The target is protein TonB from Yersiniaceae, possibly a single domain of it.

Target sequence: MFKPLMLSIALALCACTASNAPQGPKPKPISRLNPNYPVYAVDNKIEGYVKLRYDVGADGKVSEVRILDAQPRGLFEDKVIAAMAQWRFEKNQPYKDVDMTVRFKMASAEML

Starting nanobody (numbered sequentially, not by an antibody scheme): EVQLVESGGGLVQAGGSLRLSCVASGITLENYWVAWYRQPPGNERDWVATILLSIKFYADSVKGRFTVSRDNAKNTLYLQMNSLEPEDTATYYCWDKKNQIWGQGTLVTVSS

Modelled complex:
Amino acid sequence: MFKPLMLSIALALCACTASNAPQGPKPKPISRLNPNYPVYAVDNKIEGYVKLRYDVGADGKVSEVRILDAQPRGLFEDKVIAAMAQWRFEKNQPYKDVDMTVRFKMASAEML
Amino acid sequence: EVQLVESGGGLVQAGGSLRLSCVASGITLENYWVAWYRQPPGNERDWVATILLSIKFYADSVKGRFTVSRDNAKNTLYLQMNSLEPEDTATYYCWDKKNQIWGQGTLVTVSS
């Protein structure tokens, strides 16, 4: 099922091609590796999470990430950033404001 | 060797805008993880924004107001700061993660 929504007019080109319509479906991930667990956190048995919101561009890459919360602060964020920089999604399915919490538990990092 | 030099700080009224620059030498910014941090008076340095590859990462406190960008031809990292608030008063630094090098910082003061 597709959602052409309107773009109005879009048809095409001139119009205001800005989208006022609801978003289409989330793009399917092609490649999405988990963040690495920081060595310091493994050695000290520290668990935690990073809560964030991200956008996917039409090029199938993450385009922007907003880190909303992290516990503990300063420990896990750079591992999440490094992983997300390599994520790839299907192209031409841009989507804004995907919520996600990456949880770091002793067995593995976990994304929800 | 590797140097990062920030500029563009100054005194500005709340609601105003400033653009900070971080000019790099000894590294090619396109290939390096370089980030903006800020240190409010009497406080620790806080992460603000990172651009890695083509992806922009922001702390929640600056989302929607600050934009990080890079000009590869000038080997310069930028931080466009809009809708400045007194809480944005800080010394702003750029930081090279790989070499653990900080710039000298540029002071931003936002008056109410």

Every structure and binding effect described here is a computational prediction, not a measurement.

## Step 1: Ile55Phe

In the starting design, our first reference, CDR2 residue Ile55 packs against the target's Val62 and Ala85. As a result of Ile55Phe, predicted affinity drops sharply. The variant has no reliable docking pose, probably because a rigid phenyl ring needs more room than this spot offers.

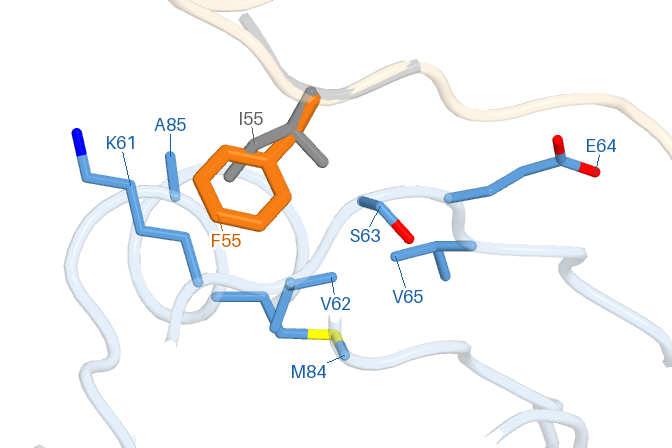
Ile55Phe overlaid on the earlier pose near target Val62 and Ala85, with the old side chain gray, the new one orange and target residues blue. These views use one predicted model apiece and draw its polar contacts as dashes; the text follows the consensus of the predictions, so the two can differ.

## Step 2: Leu52Lys and Phe57His

Both mutations are in CDR2, where Leu52 touches target Ala85 and Phe57 lies against target Val65 and Ile81. The pair greatly weakens predicted binding, and no convincing complex emerges. Putting polar groups against a hydrophobic surface likely costs hydration with little in return, though either mutation could be responsible.

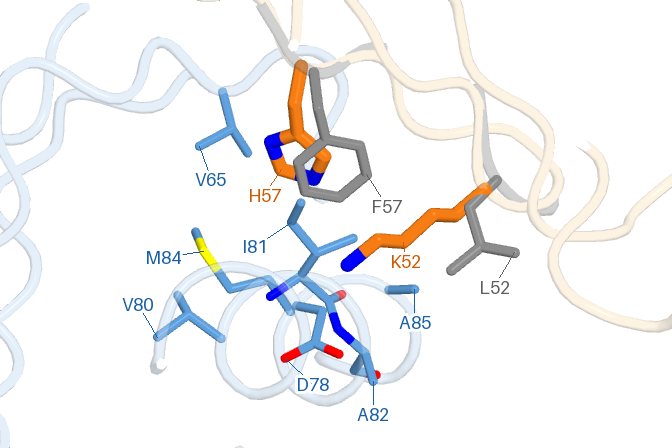
Leu52Lys and Phe57His overlaid on the earlier pose, with target Val65, Ile81 and Ala85.

## Step 3: Leu52Phe and Ile55Val

Leu52 and Ile55 both touch the target's Ala85, and Ile55 also reaches its Val62. Carrying Leu52Phe and Ile55Val, the binder is predicted to bind better than the reference, and takes its place.

Phe52 spreads across target Ile81, Ala82 and Ala85, Val55 keeps the isoleucine's partners, and the binder's Phe57 picks up target Met84. Fuller coverage of the helix is a plausible explanation, but the two mutations are not separated here.

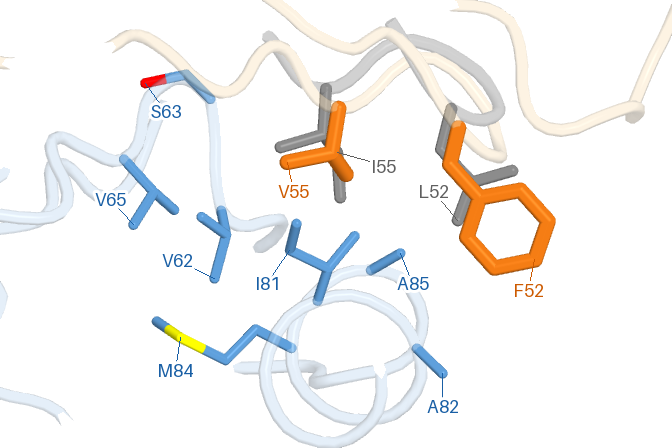
Leu52Phe and Ile55Val beside target Val62, Ile81, Ala82 and Ala85.

## Step 4: Phe57Trp and Lys97Ala

Phe57 now sits against target Val65, Ile81, Met84 and Ala85, while Lys97 in CDR3 forms a salt bridge with target Asp78. With Phe57Trp and Lys97Ala, computed affinity falls steeply, and the binder cannot be placed with confidence. Tryptophan may crowd the site, and alanine cannot make the salt bridge, so there are two suspects.

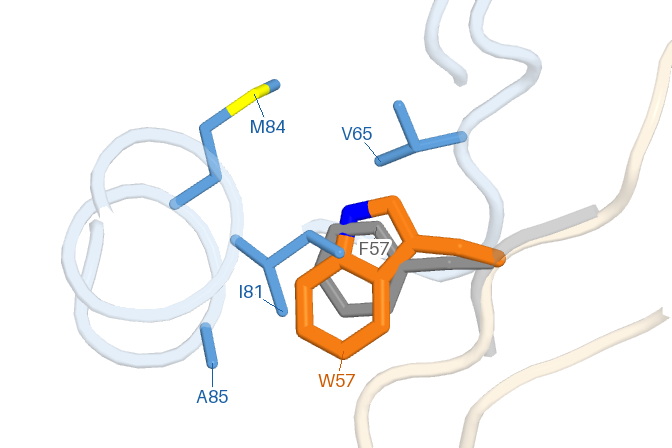
Phe57Trp overlaid on the earlier pose, with target Val65, Ile81, Met84 and Ala85.

## Step 5: Tyr58Phe and Lys97Leu

Tyr58 in CDR2 rests on target Glu64 and makes backbone hydrogen bonds with target Val65 and Ile67. Lys97 pairs with target Asp78. Together, Tyr58Phe and Lys97Leu severely weaken modelled binding, leaving the pose uncertain. Phenylalanine keeps the ring and could make the same backbone bonds, so the lost charge at 97 looks the likelier cause.

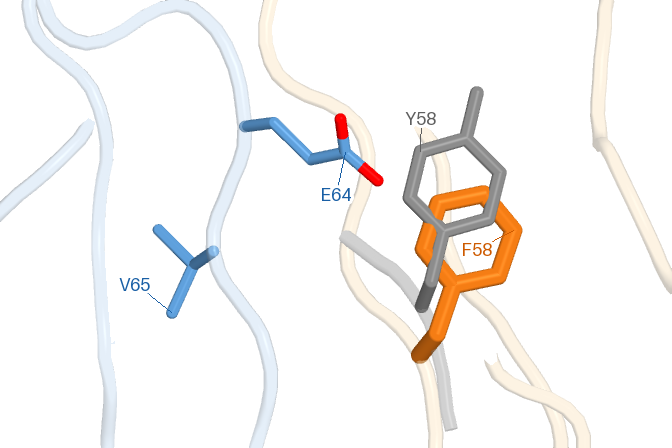
Tyr58Phe next to target Glu64 and Val65.

## Step 6: Trp33Glu and Val55Ile

Trp33 in CDR1 covers target Asp78, Ile81 and Ala82, and Val55 touches target Val62 and Ala85. Carrying Trp33Glu and Val55Ile, the binder is expected to bind worse than the reference.

Glu33 only grazes target Ile81, and the binder's Phe57 loses target Met84, while Ile55 keeps the valine's partners. The loss probably comes mostly from swapping a broad ring for an acid near the target's Asp78, although neither mutation is tested alone.

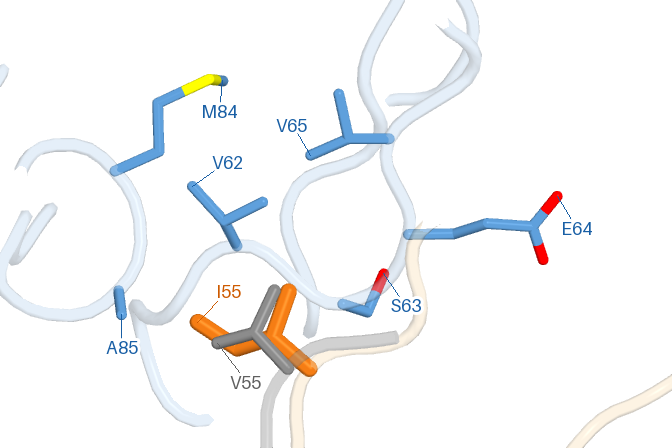
Val55Ile with target Val62 and Ala85.

## Step 7: Phe57Trp and Tyr58Asn

These neighbors both meet the target's Val65, Phe57 through packing and Tyr58 through its backbone, and Tyr58 also leans on target Glu64. As a result of Phe57Trp and Tyr58Asn, predicted affinity decreases heavily. No dependable pose remains. Tryptophan may be too bulky, or asparagine may give up useful packing on target Glu64.

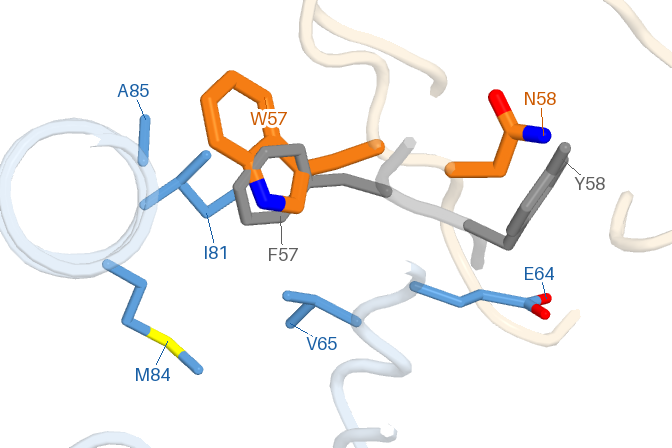
Phe57Trp and Tyr58Asn with target Glu64, Val65, Ile81 and Met84.

## Step 8: Phe57Leu

This step changes only Phe57, which bridges the target's strand at Val65 and its helix at Ile81, Met84 and Ala85. Phe57Leu greatly weakens predicted binding, and the docking becomes unreliable. Being hydrophobic is apparently not enough here. Leucine's particular shape may fit poorly, but there are no trustworthy contacts to confirm that.

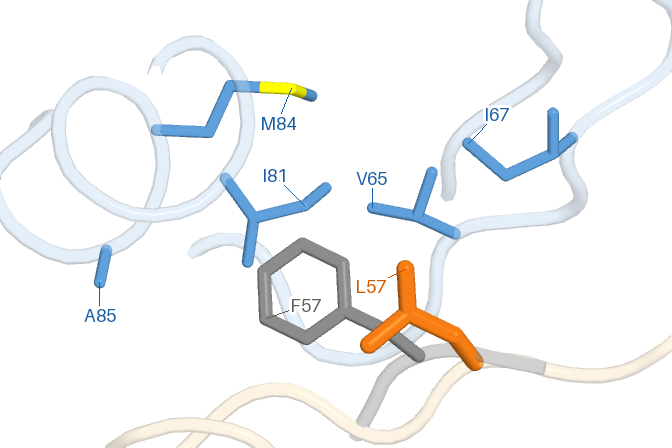
Phe57Leu among target Val65, Ile67, Ile81, Met84 and Ala85.

## Step 9: Lys97Ser

Lys97 supplies the salt bridge to target Asp78. Carrying Lys97Ser alone, the binder is predicted to bind far worse than the reference, with no settled pose. Serine is polar but short and neutral, which suggests that reach and positive charge matter. Losing the lysine could also be enough to explain steps 4 and 5.

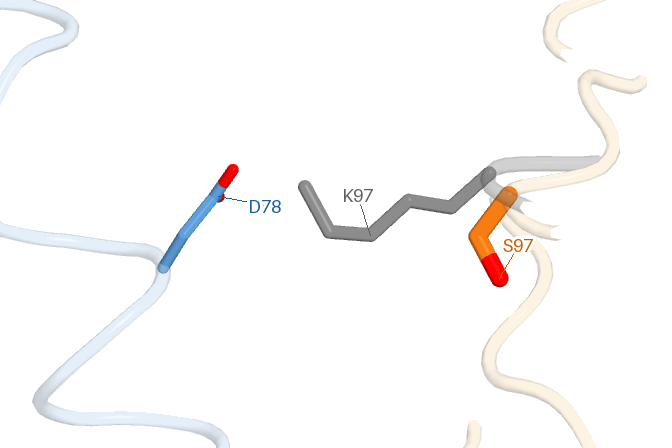
Lys97Ser overlaid on the earlier pose, with target Asp78.

## Step 10: Trp33Met and Phe52Ile

Trp33 and Phe52 share the target's helix, both touching its Ile81 and Ala82. With Trp33Met and Phe52Ile, modelled affinity plunges, and no credible complex forms. Both replacements are still hydrophobic, so the broad, flat surface of one or both rings may be what is missing.

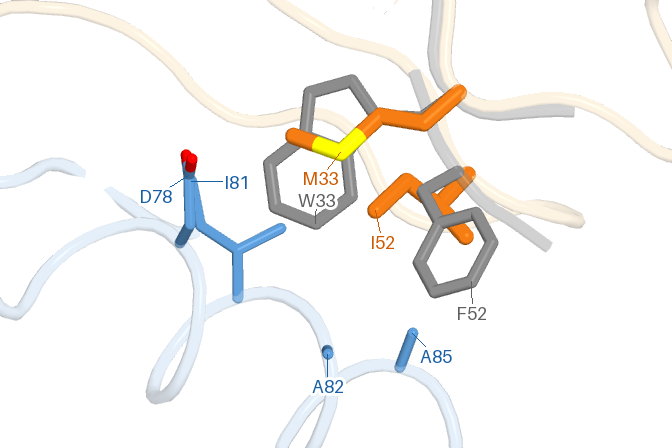
Trp33Met and Phe52Ile facing target Asp78, Ile81, Ala82 and Ala85.

## Step 11: Leu53Tyr

Leu53 in CDR2 touches the target's Ala85 and Gln86. Leu53Tyr drastically weakens computed binding, and the binder's position becomes uncertain. The longer, stiffer side chain might collide with the helix or disturb the loop, though the contacts do not settle which.

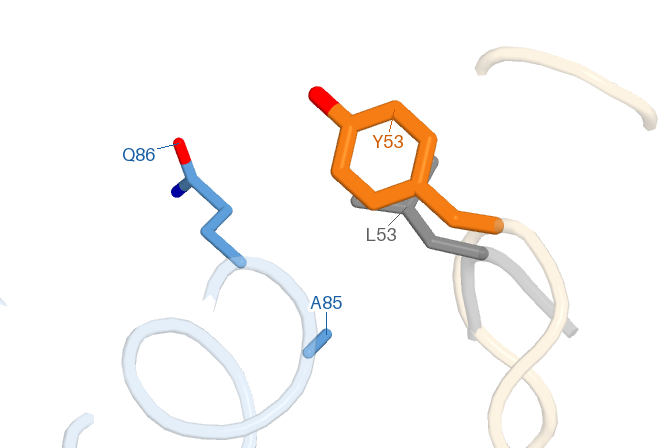
Leu53Tyr beside target Ala85 and Gln86.

## Step 12: Ser54Glu and Lys56Arg

In CDR2, Ser54 has no consistent target contact, and Lys56 makes a backbone hydrogen bond with target Val65. Carrying Ser54Glu and Lys56Arg, the binder is predicted to bind better than the reference, and both mutations go forward.

Arg56 keeps that bond, adds hydrogen bonding to the backbone of target Ser63, and forms a salt bridge with target Glu64. Glu54 merely brushes target Ser63. The contacts point to arginine, whose guanidinium group pairs well with a carboxylate, but its effect is not isolated.

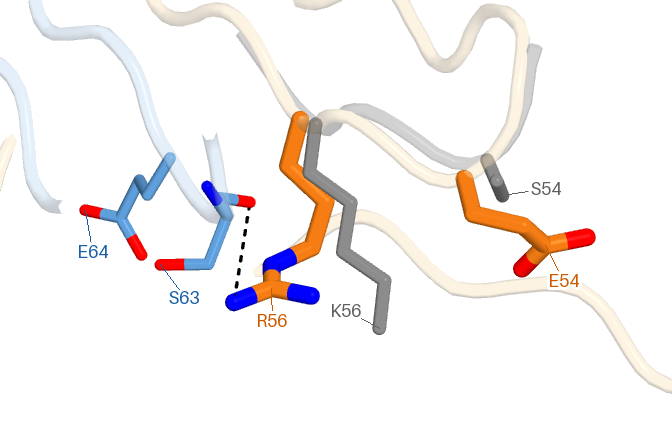
Ser54Glu and Lys56Arg with target Ser63 and Glu64.

## Step 13: Arg56Phe and Phe57Leu

Arg56 engages target Ser63, Glu64 and Val65, while Phe57 packs between the target's strand and helix. As a result of Arg56Phe and Phe57Leu, expected affinity falls a long way, with no reliable pose. Phenylalanine cannot keep the salt bridge, but Phe57Leu was already very costly alone, so this says little about position 56.

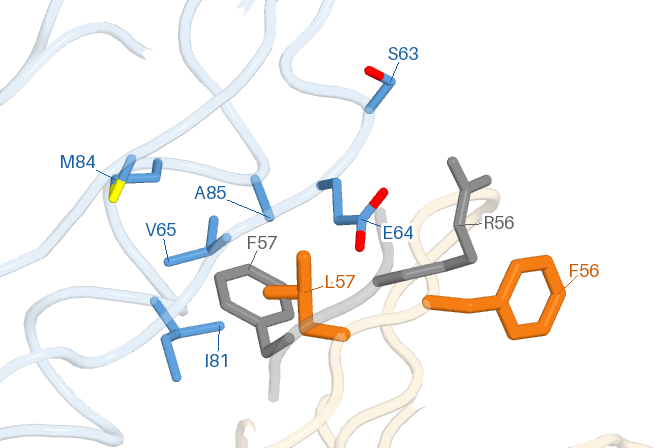
Arg56Phe and Phe57Leu near target Ser63, Glu64, Val65 and Ile81.

## Step 14: Arg56Ala and Phe57Tyr

Again the mutations replace Arg56, the partner of target Glu64, and Phe57, which lies on target Val65, Ile81, Met84 and Ala85. Arg56Ala and Phe57Tyr strongly weaken predicted binding, and the complex is poorly defined. Alanine removes the charge pair, and tyrosine may push a hydroxyl into nonpolar surroundings. Either could account for the result.

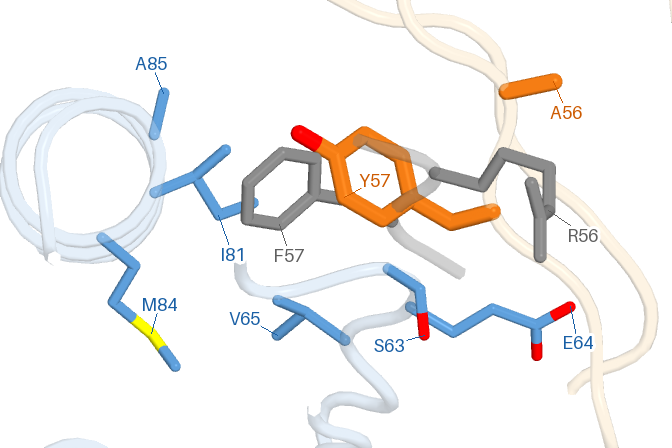
Arg56Ala and Phe57Tyr near target Glu64, Val65, Ile81 and Met84.

## Step 15: Phe57Val and Asn99Thr

Phe57 still touches target Val65, Ile81, Met84 and Ala85, whereas Asn99 in CDR3 makes no lasting target contact. Carrying Phe57Val and Asn99Thr, the binder is modelled to bind better than the reference, and replaces it.

Val57 packs against target Val65, Ile67 and Ile81, while Thr99 has no steady partner. The surrounding contacts shift too. The binder's Val55 trades target Val62 for Val65 and Ile81, and its Lys97 now packs against target Asp78. Meanwhile, Trp33 loses target Ala82 and Phe52 loses target Ala85.

Valine is compact and β-branched, which suits an extended backbone, so it may allow a closer fit that leucine does not. An indirect contribution from Thr99 cannot be excluded.

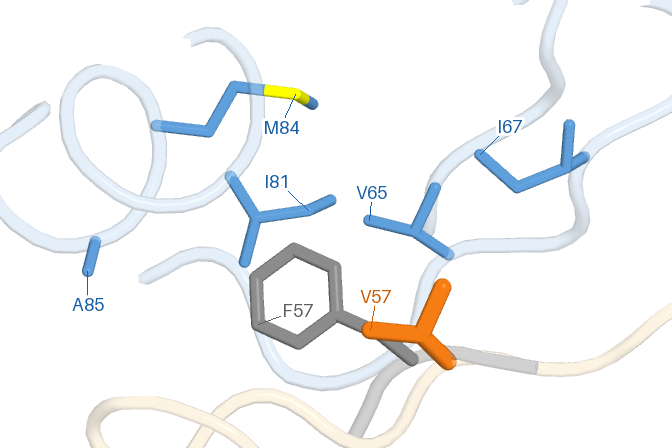
Phe57Val among target Val65, Ile67, Ile81, Met84 and Ala85.

## Step 16: Trp33Leu and Phe52Asn

Trp33 now touches target Glu77, Asp78 and Ile81, and Phe52 touches target Asp78, Ile81 and Ala82. With Trp33Leu and Phe52Asn, predicted affinity decreases sharply, and no convincing pose is found. As in step 10, removing both rings probably leaves the helix poorly covered, and asparagine also brings a polar group to a largely nonpolar patch.

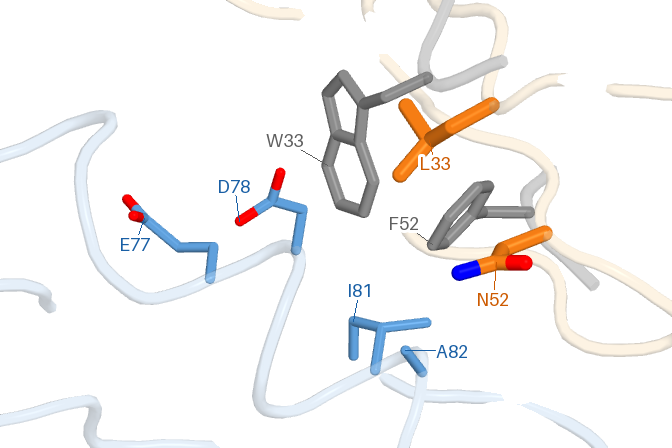
Trp33Leu and Phe52Asn facing target Glu77, Asp78, Ile81 and Ala82.

## Step 17: Lys97His

Lys97 packs against target Asp78, forms a salt bridge with it, and hydrogen bonds to the backbone of target Gly74. Lys97His greatly weakens computed binding.

The binder still docks, but His97 hardly reaches target Asp78. Elsewhere, Phe52 regains target Ala85, Val55 loses target Ile81, and Glu54 pairs with target Lys61 while nearing the like-charged target Asp59. Histidine is shorter than lysine and mostly neutral at physiological pH, which likely explains the lost salt bridge.

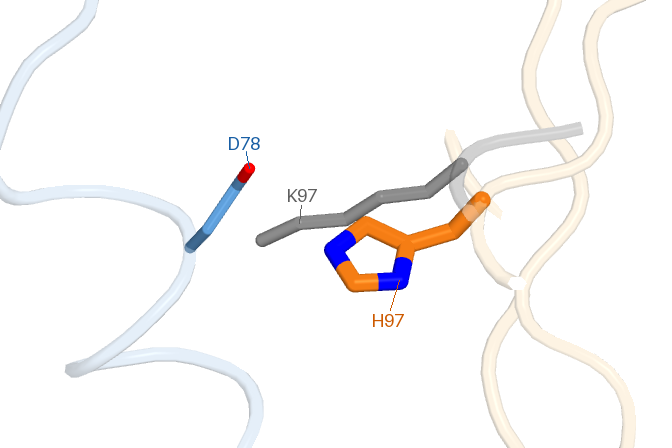
Lys97His with target Asp78, the old binder overlaid on the new pose.

## Step 18: Glu54His

In the reference, Glu54 makes only glancing contact with target Ser63. Carrying Glu54His, the binder is predicted to bind better than the reference, and the mutation is kept.

His54 packs against target Lys61 and Ala85 and hydrogen bonds to the backbone of target Val62. This single mutation likely helps because imidazole offers both a flat packing surface and a hydrogen-bonding group.

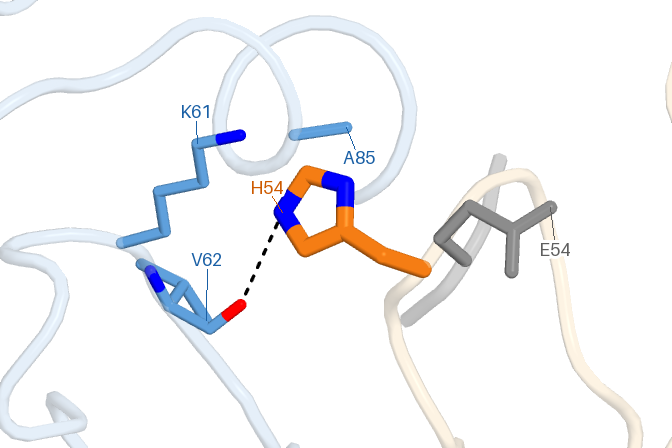
Glu54His with target Lys61, Val62 and Ala85.

## The resulting design

The step 18 design is the best overall, with a confidently modelled interface and far better predicted binding than the start. It carries Leu52Phe, Ser54His, Ile55Val, Lys56Arg, Phe57Val and Asn99Thr.

Final sequence: EVQLVESGGGLVQAGGSLRLSCVASGITLENYWVAWYRQPPGNERDWVATIFLHVRVYADSVKGRFTVSRDNAKNTLYLQMNSLEPEDTATYYCWDKKTQIWGQGTLVTVSS

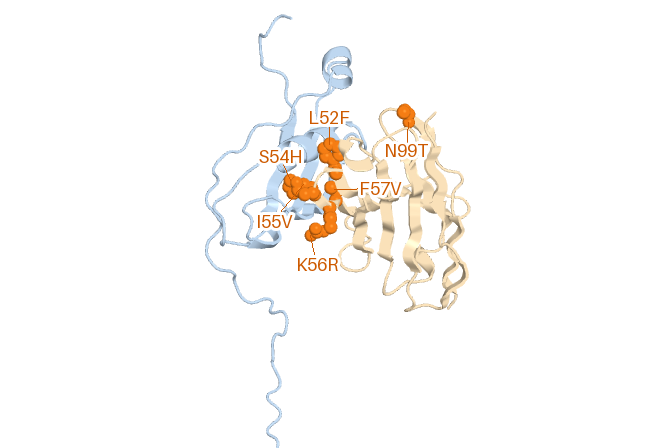
The whole final complex, with the target pale blue, the binder pale orange and side chains that differ from the start as orange spheres.

## What this target wants

The predictions favor a binder that pairs with the target's strand while covering the adjacent helix. Binder Arg56 and Tyr58 make backbone hydrogen bonds to target Ser63, Val65 and Ile67. Framework residues Trp47 and Asp60, never mutated here, add contacts at target Ile67 and Leu68.

On the helix, the favored residues are aromatic Trp33 and Phe52 over target Ile81, with Leu53 against target Ala85. Between helix and strand, compact valines at binder positions 55 and 57 do well, and His54 adds packing and a hydrogen bond at the edge. Long, positive side chains suit the target's acids, with binder Lys97 on Asp78 and, on less direct evidence, binder Arg56 on Glu64.

The predictions argue most clearly against replacing the binder's Lys97, and against phenylalanine at 55, tyrosine at 53 or leucine at 57. Larger rings at 57, polar residues on the hydrophobic patch and loss of the rings at 33 and 52 also look unfavorable, though these were seen only in paired mutations.